# Side-chain swaps in a nanobody designed against a Burkholderiaceae plasmid stabilization protein

The target was a plasmid stabilization protein from Burkholderiaceae, possibly a single domain of the full protein.

Target sequence: MIVRLSDLAIAELEAIADYIARDNPRRVMTFVREIRDKCVSLAEMPFAFPLVPRFERHGVRHRVYGNYQIFYRIVGDPPTQIDVLHVLHGARDYAAVLF

Starting nanobody (VHH): QVQLVESGGGVVQTGDSLMLSCTVSGHTSSIKASGWFRQTPRKQREFVAAISSGSDMVIYGNSVKGRFTVSRDNAKNMVYLRMNSLKPEDTAVYFCAVSRKDILRFPKPEFVDYWGQGTQVTVSS

This is the structural model for those sequences.
């Protein structure tokens, strides 16, 4: 099963990494590894995490990891691909970003 | 040291398909990500696509998603880019690239460790 990161998710990850790097460059390496691992593992358990409230008909799910949320969608029936749509800090209003 | 040799470039027409290949040789055991960039004159290299070495994680640039597919054959040390529905805007020199860093860092060219020499793709209207 393929895991695809969107251009928006990549841009969001780069912005978070740049912010972290200002004060803690070693944390950047562990942050990137942790998020990659959480994205890759979605292929093993695509339905394990809940649909986002108010976006259920769009099929968008979210996985909370620390202070971050990974928003994704499952492609195919049976599943063939995971699309990671966004990676956001948990306090952000994701409704404005998901549209 | 790692050497990258691209092949498969050429002149095609709008709507055509083309497959680029990249042979990766040398000290390849530390490579974590492989992929493709492209460049037109007077512009910086644009990220096209990346694939992880150990998992099936892929990333595509916004301008090529849905049209291009990156793949690899680890047994042959090959990286591929299949380009479908080609447009004149896809005209560029295409560079194979590899990195010892995480695939999530690959889209920024400063995190690429080795570059190929490039192969020209020209899409006629």

Residues were numbered sequentially along each chain, without an antibody numbering scheme. The target site combined a strand, Ile2 to Leu5, with helical surfaces that carried both hydrophobic residues, such as Ile10, Leu13 and Val32, and charged ones, such as Asp7, Glu14 and Arg36. The starting nanobody paired its CDR2 backbone with the strand and laid CDR3 against the helices.

All structures were predicted, and every binding outcome was computed from their interfaces rather than measured. Each round made one or more swaps in the reference, the best design up to that point, and was judged against it.

## Round 1: I59L/D102S

I59L/D102S was predicted to bind far worse than the starting design. In the reference, Ile59 of CDR2 rested on the target's Ile10, while Asp102 of CDR3 lay against target Val32 and formed a salt bridge with Arg36. The variant could not be placed reliably on the target, and this round could not separate the two swaps.

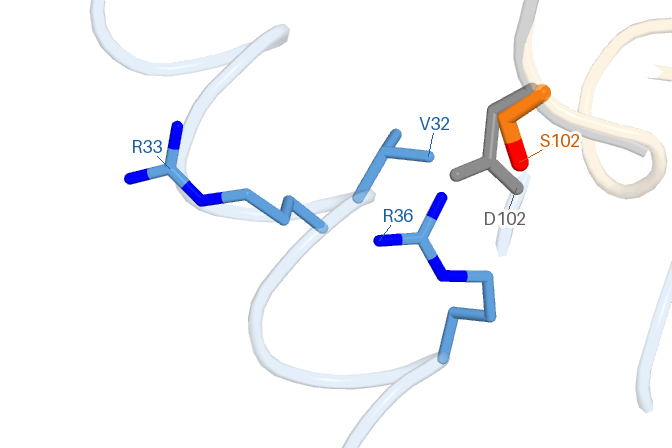
D102S overlaid on the reference pose near target Val32, Arg33 and Arg36, with the old side chain gray, the new one orange and target residues blue. In every panel, a dashed line is a polar contact in that particular model; only those that persist from model to model count as bonds in the text.

## Round 2: D102S

D102S alone was computed to be strongly unfavorable, again without a dependable binding pose. Serine is short and neutral, so loss of the salt bridge to the target's Arg36 was the likely cause. Because this swap was enough to produce a large loss, the effect of I59L remained unknown.

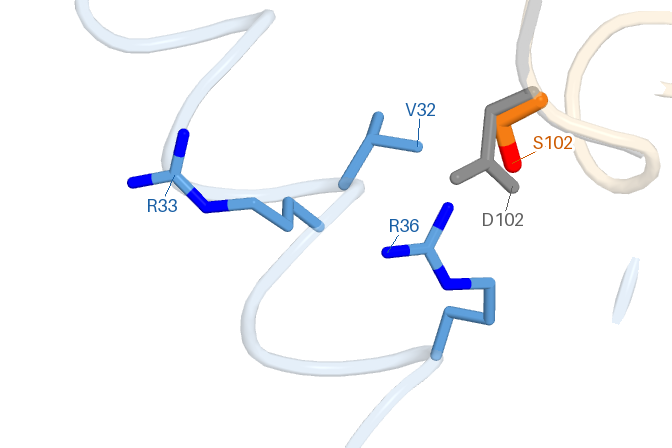
D102S superimposed on the reference pose, with target Val32, Arg33 and Arg36.

## Round 3: D56E/K108R

D56E/K108R outperformed the reference in silico. In CDR2, Glu56 kept the aspartate's contact with target Ile2 and its backbone hydrogen bond to Val3. In CDR3, Lys108 had only leaned against target Glu14, whereas Arg108 formed salt bridges with Glu14 and Asp18. Arginine's broad guanidinium group suits neighboring carboxylates and plausibly helped, although neither swap was tested alone. Both were carried into the new reference.

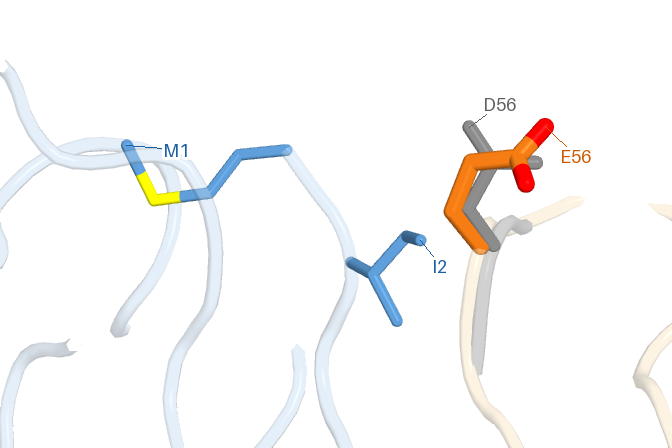
D56E beside target Met1 and Ile2.

## Round 4: V58P/R105Q

V58P/R105Q was expected to be a much weaker binder, and its position on the target was uncertain. The binder's Val58 had contacted target Ile2 and Arg4 and made backbone hydrogen bonds with Val3 and Leu5. Proline lacks an amide hydrogen and could have broken this strand pairing. The accompanying swap replaced Arg105, which had touched target Val32, so it may also have contributed.

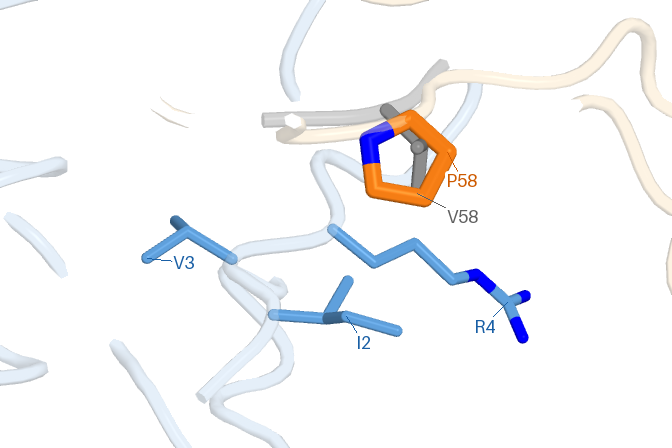
V58P overlaid on the reference pose, with target Ile2, Val3 and Arg4.

## Round 5: L104Q

L104Q underperformed by a wide margin in silico. Leu104 of CDR3 had nestled among the target's Leu5, Leu13, Val32 and Arg36, and with glutamine no trustworthy pose emerged. Burying a polar amide in this largely hydrophobic pocket probably cost hydrogen bonds to water that the target could not replace.

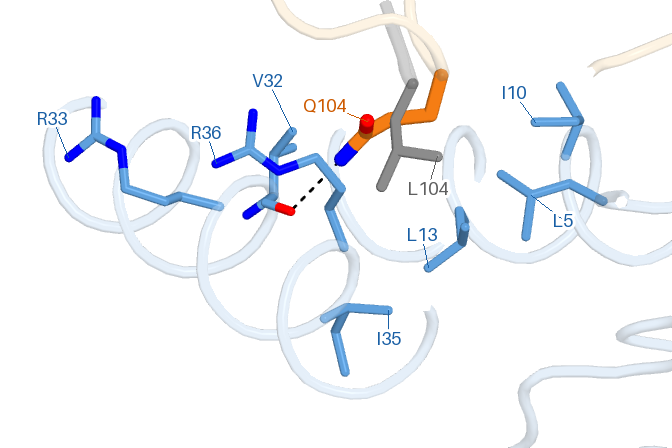
L104Q among target Leu5, Ile10, Leu13, Val32, Arg33, Ile35 and Arg36.

## Round 6: E56D/K101R

E56D/K101R was predicted to bind worse. The restored Asp56 contacted target Ile2 and hydrogen-bonded to the Val3 backbone just as glutamate had, and neither lysine nor arginine at CDR3 position 101 engaged the target consistently. The contacts did not explain the decline, and the reference kept Glu56 and Lys101.

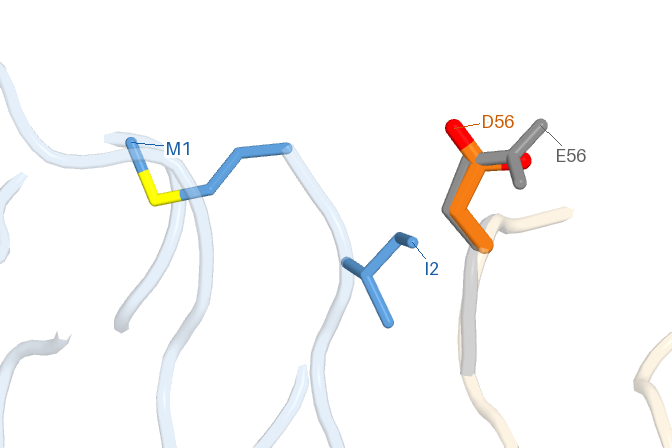
E56D next to target Met1 and Ile2.

## Round 7: S55G/I103L

S55G/I103L was computed to be highly unfavorable. Ser55 of CDR2 had met target Val40, and Ile103 of CDR3 had only grazed Arg36, yet the variant had no well-defined pose. Glycine adds backbone flexibility and leucine lacks isoleucine's branch near the backbone, so either swap might have altered the shape of its loop.

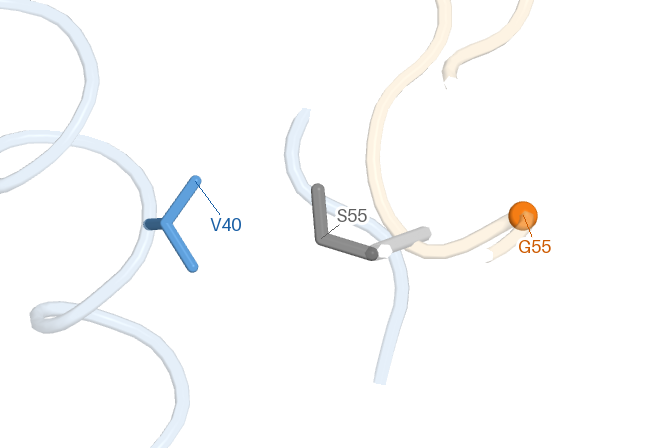
S55G superimposed on the reference pose near target Val40.

## Round 8: M57F

M57F was predicted to bind much worse. Met57 of CDR2 had contacted the target's Leu5, Arg36 and Val40, and phenylalanine retained these while also reaching Val3 and Cys39. A rigid ring may have crowded a space between strand and helix to which methionine could adapt. Touching more of the target did not make a better design.

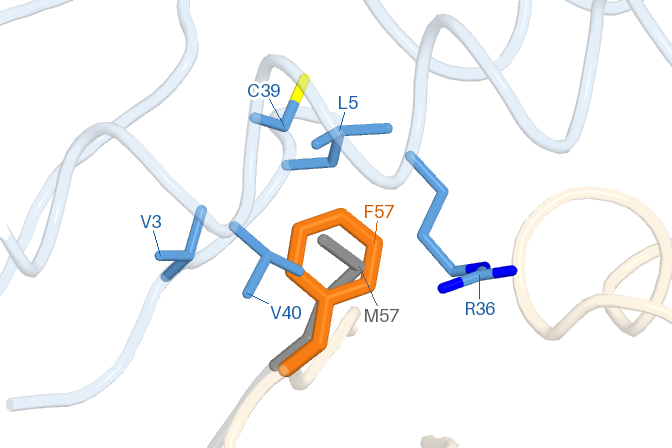
M57F with target Val3, Leu5, Arg36, Cys39 and Val40.

## Round 9: L104G/R108K

L104G/R108K was expected to be a far weaker binder and could not be positioned with certainty. Glycine removed the side chain that had filled the pocket by target Leu5, Leu13 and Val32. Lysine replaced the arginine that had bridged target Glu14 and Asp18. The emptied pocket was the likelier problem, since the starting design had held a pose with Lys108.

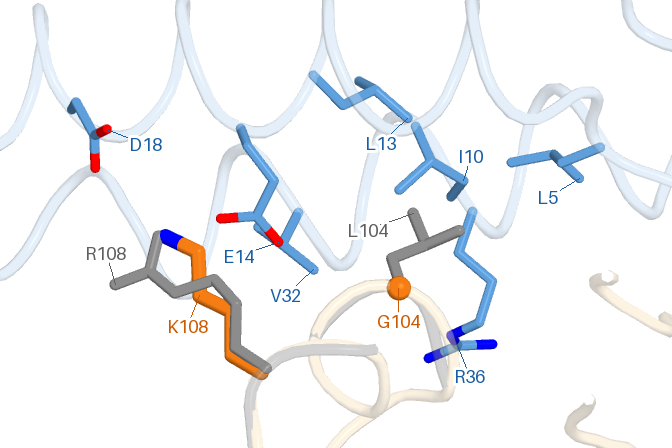
L104G/R108K overlaid on the reference pose, with target Leu5, Ile10, Leu13, Glu14, Asp18, Val32 and Arg36.

## Round 10: L104R/P107F

L104R/P107F greatly underperformed the reference in silico, with no reliable placement. Arginine at binder position 104 would have brought a positive charge into the hydrophobic pocket, close to the target's own Arg36. Phenylalanine replaced Pro107, which had rested on target Ile10 and probably stiffened CDR3. Either change could have accounted for the loss.

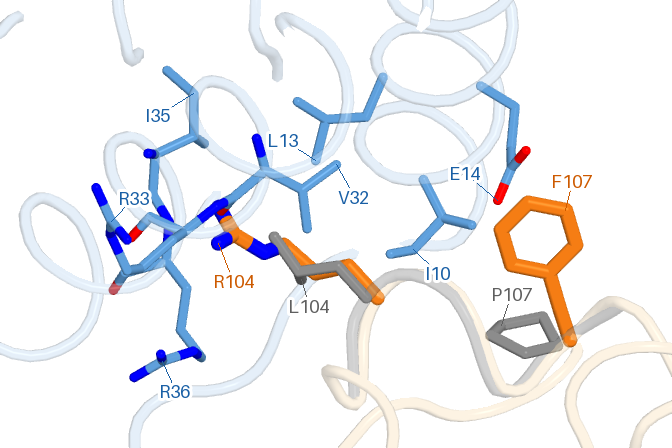
L104R/P107F superimposed on the reference pose, with target Ile10, Leu13, Glu14, Val32, Arg33, Ile35 and Arg36.

## Round 11: I59Y

I59Y was computed to be strongly unfavorable. The binder's Ile59 had made a compact aliphatic contact with target Ile10, whereas the tyrosine variant gave no credible pose. The larger, hydroxyl-bearing ring probably fit poorly so close to the paired strands.

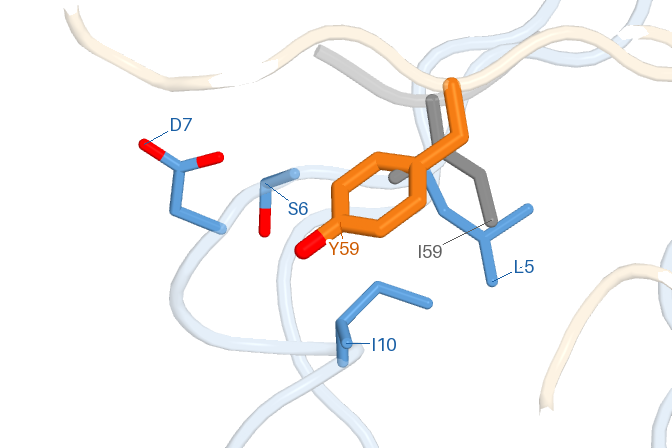
I59Y near target Leu5, Ser6, Asp7 and Ile10.

## Round 12: R105L

R105L was predicted to bind far better. Arg105 of CDR3 had contacted target Val32, while leucine lay against both Val32 and Met29, and the binder's neighboring Leu104 gained a contact with target Ile35. An aliphatic side chain presumably matched this nonpolar patch better than a charged one. The variant became the reference.

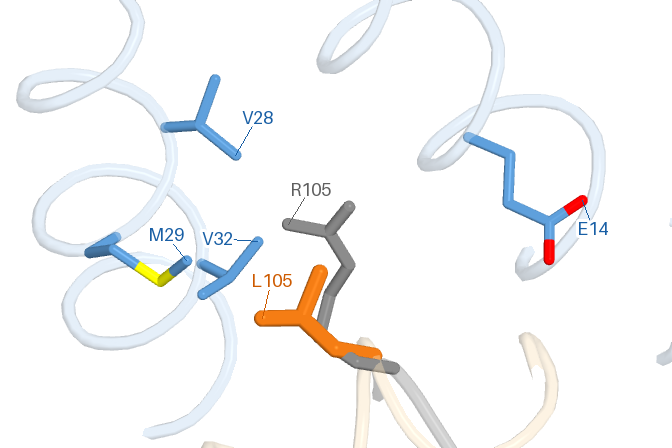
R105L with target Glu14, Val28, Met29 and Val32.

## Round 13: D102F/L105F

D102F/L105F was expected to be a much weaker binder, and its pose was unresolved. Phenylalanine at binder position 102 could not preserve the salt bridge to target Arg36, echoing D102S. The second ring replaced the leucine that had covered target Met29 and Val32, but its own effect could not be isolated.

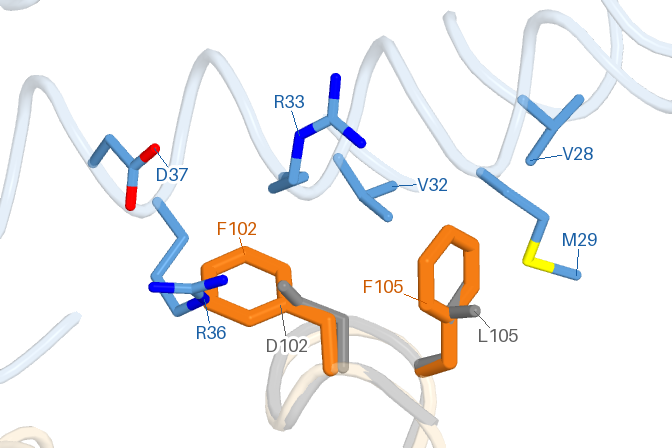
D102F/L105F overlaid on the reference pose, with target Val28, Met29, Val32, Arg33, Arg36 and Asp37.

## Round 14: L104V

L104V was predicted to bind about as well as the reference. Valine kept the leucine's contacts with target Leu13 and Val32 but no longer reached Ile35 or Arg36. Together with the glutamine result, this suggested that hydrophobic character mattered more here than filling the whole pocket. Leu104 was retained.

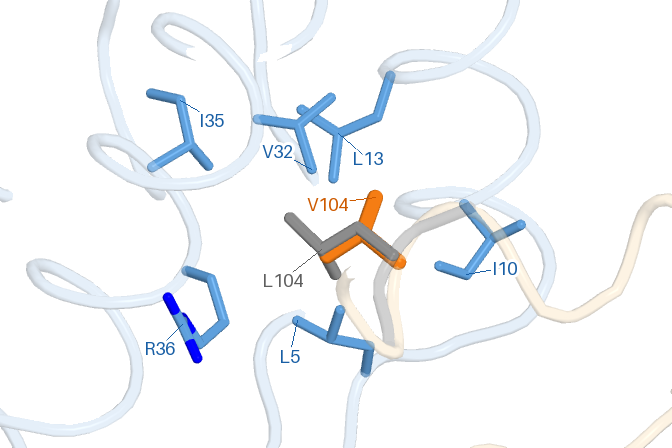
L104V among target Leu5, Ile10, Leu13, Val32, Ile35 and Arg36.

## Round 15: M57V/R100V

M57V/R100V was computed to be favorable. Where the binder's Met57 had pressed against target Leu5, Arg36 and Val40, valine only brushed Val3, Leu5 and Val40. Neither residue at CDR3 position 100 held a lasting target contact, while the binder's Leu104 gained target Leu5 and lost Leu13.

The contacts offered no clear explanation. A small, strand-favoring valine may have eased crowding at position 57, consistent with M57F, but R100V could also have acted through loop shape or charge. Both swaps entered the reference.

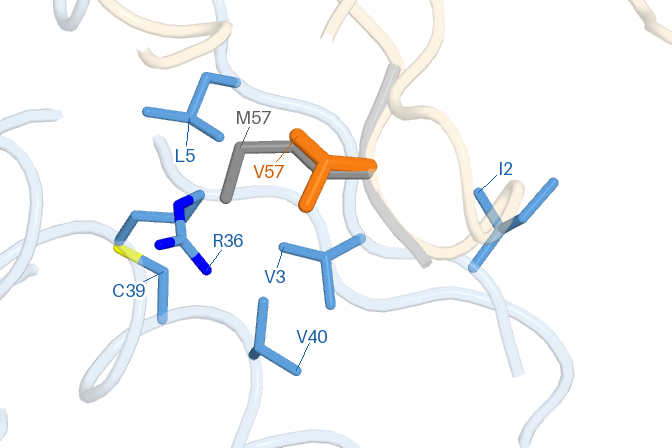
M57V with target Ile2, Val3, Leu5, Arg36, Cys39 and Val40.

## Round 16: S55R/L105H

S55R/L105H underperformed heavily in silico. Binder position 55 only skimmed target Ile2 with either side chain, and His105 still contacted Met29 and Val32. The partners were therefore unchanged, but a polar imidazole probably suited that patch less well than leucine. A cost from the added arginine could not be excluded.

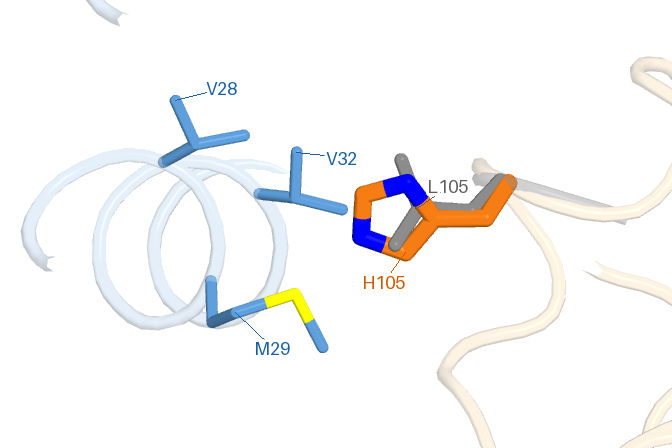
L105H beside target Val28, Met29 and Val32.

## Round 17: S55N/I103V

S55N/I103V was computed to be roughly neutral. The binder's Asn55 and Val103 made the same glancing contacts as their predecessors, with target Ile2 and Arg36 respectively. Unlike S55G/I103L, this pair kept a small polar side chain at 55 and branching near the backbone at 103, which may have preserved the loops. The reference was unchanged.

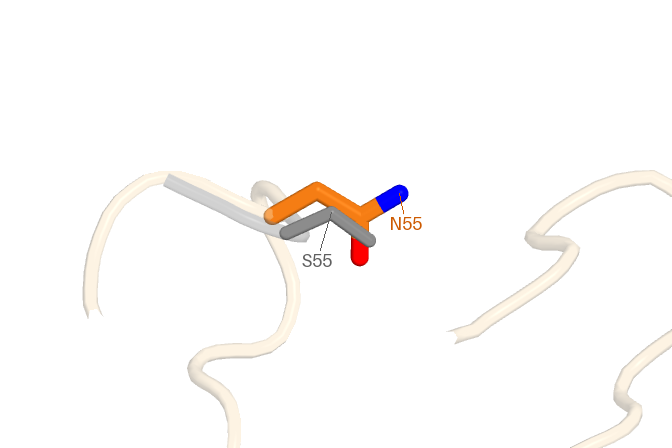
S55N, with no target residue near enough to be shown.

## Round 18: E56D/K101R

E56D/K101R, repeated on the updated reference, was predicted to bind far worse. Binder residue 56 kept its backbone hydrogen bond to target Val3 but traded Val40 for Ile2, and residue 101 still made no persistent contact. The binder's Ser55, Ile103 and Leu104 gained target Val40, Arg36 and Leu13 respectively, while its Pro107 lost Ile10. This suggested a less favorable seating of the nanobody, though it could not be assigned to either swap.

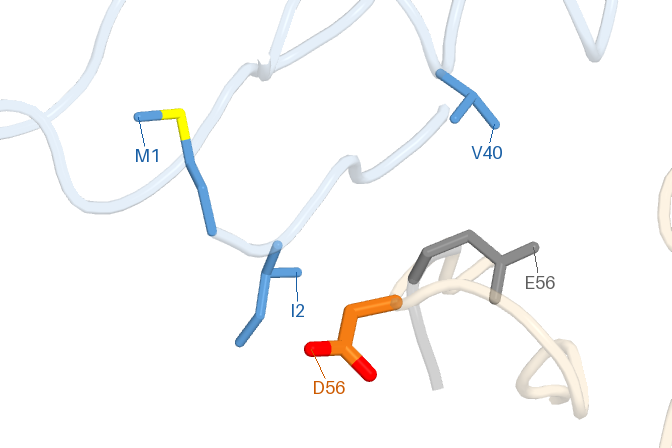
E56D near target Met1, Ile2 and Val40.

## Round 19: D102E/L104I

D102E/L104I performed on a par with the reference in silico. The binder's Glu102 kept the salt bridge to target Arg36 and the contact with Val32, and also touched Arg33. Its Ile104 exchanged target Leu5 for Leu13 while retaining Val32, Ile35 and Arg36. Elsewhere on the binder, Glu56 formed a salt bridge with Arg36, and Val57 and Ile59 settled against Leu5. Preserved charge and hydrophobicity probably explained the tolerance, and neither swap was adopted.

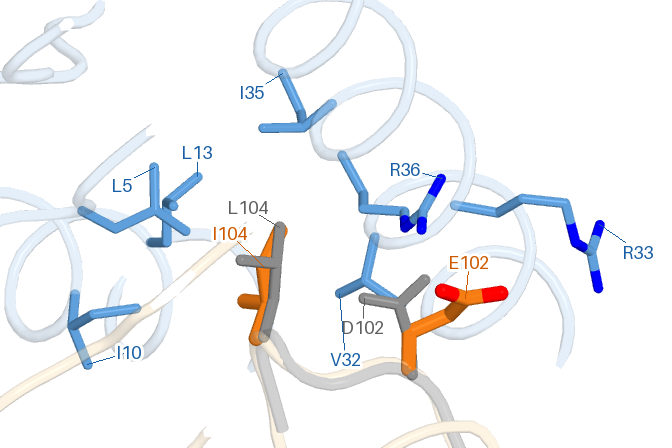
D102E/L104I among target Leu5, Ile10, Leu13, Val32, Arg33, Ile35 and Arg36.

## The final design

The best design overall was the reference from round 15, carrying D56E/M57V/R100V/R105L/K108R. It was predicted to bind far better than the starting nanobody, and its interface was modelled with confidence.

Final sequence: QVQLVESGGGVVQTGDSLMLSCTVSGHTSSIKASGWFRQTPRKQREFVAAISSGSEVVIYGNSVKGRFTVSRDNAKNMVYLRMNSLKPEDTAVYFCAVSVKDILLFPRPEFVDYWGQGTQVTVSS

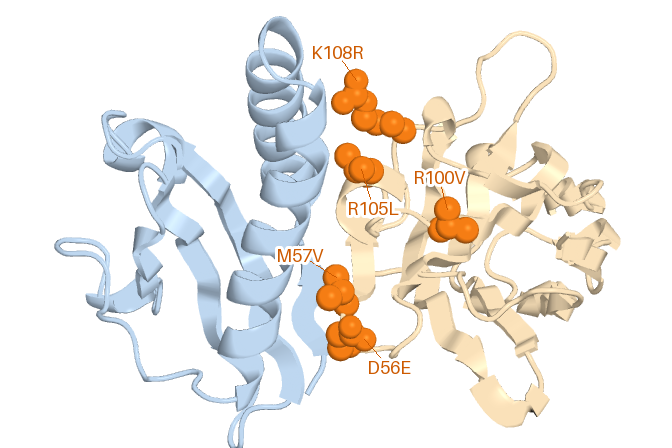
The final complex, with the target pale blue, the binder pale orange and side chains that differ from the start shown as orange spheres.

## What the target wanted from a binder

Along the target's strand, the predictions favored backbone pairing from binder Glu56 and Val58 to Val3 and Leu5, with a compact Ile59 against target Ile10. Valine at 57 and glutamate at 56 belonged to the best design, although each arrived with a second swap. The framework added contacts that no swap tested, with Tyr60 on target Arg4, and Asn62 and Lys65 at Asp7.

On the helices, the predictions favored aliphatic side chains flanked by complementary charges. Binder position 104 suited leucine, valine or, in a paired swap, isoleucine in the pocket by target Val32. Leucine at 105, covering target Met29 and Val32, gave the clearest single gain, and Pro107 rested on Ile10. Position 102 called for an acidic side chain facing target Arg36, while arginine at 108 matched the acidic patch of Glu14 and Asp18.

The predictions argued against aromatic rings at binder positions 57 and 59, a polar residue at 104 and loss of the charge at 102. Proline at 58, glycine at 55 or 104, and glutamine, histidine or phenylalanine at 105 appeared only in unfavorable pairs, so the case against them was less direct. Overall, matching the size and chemistry of each side chain to its patch counted for more than adding contacts.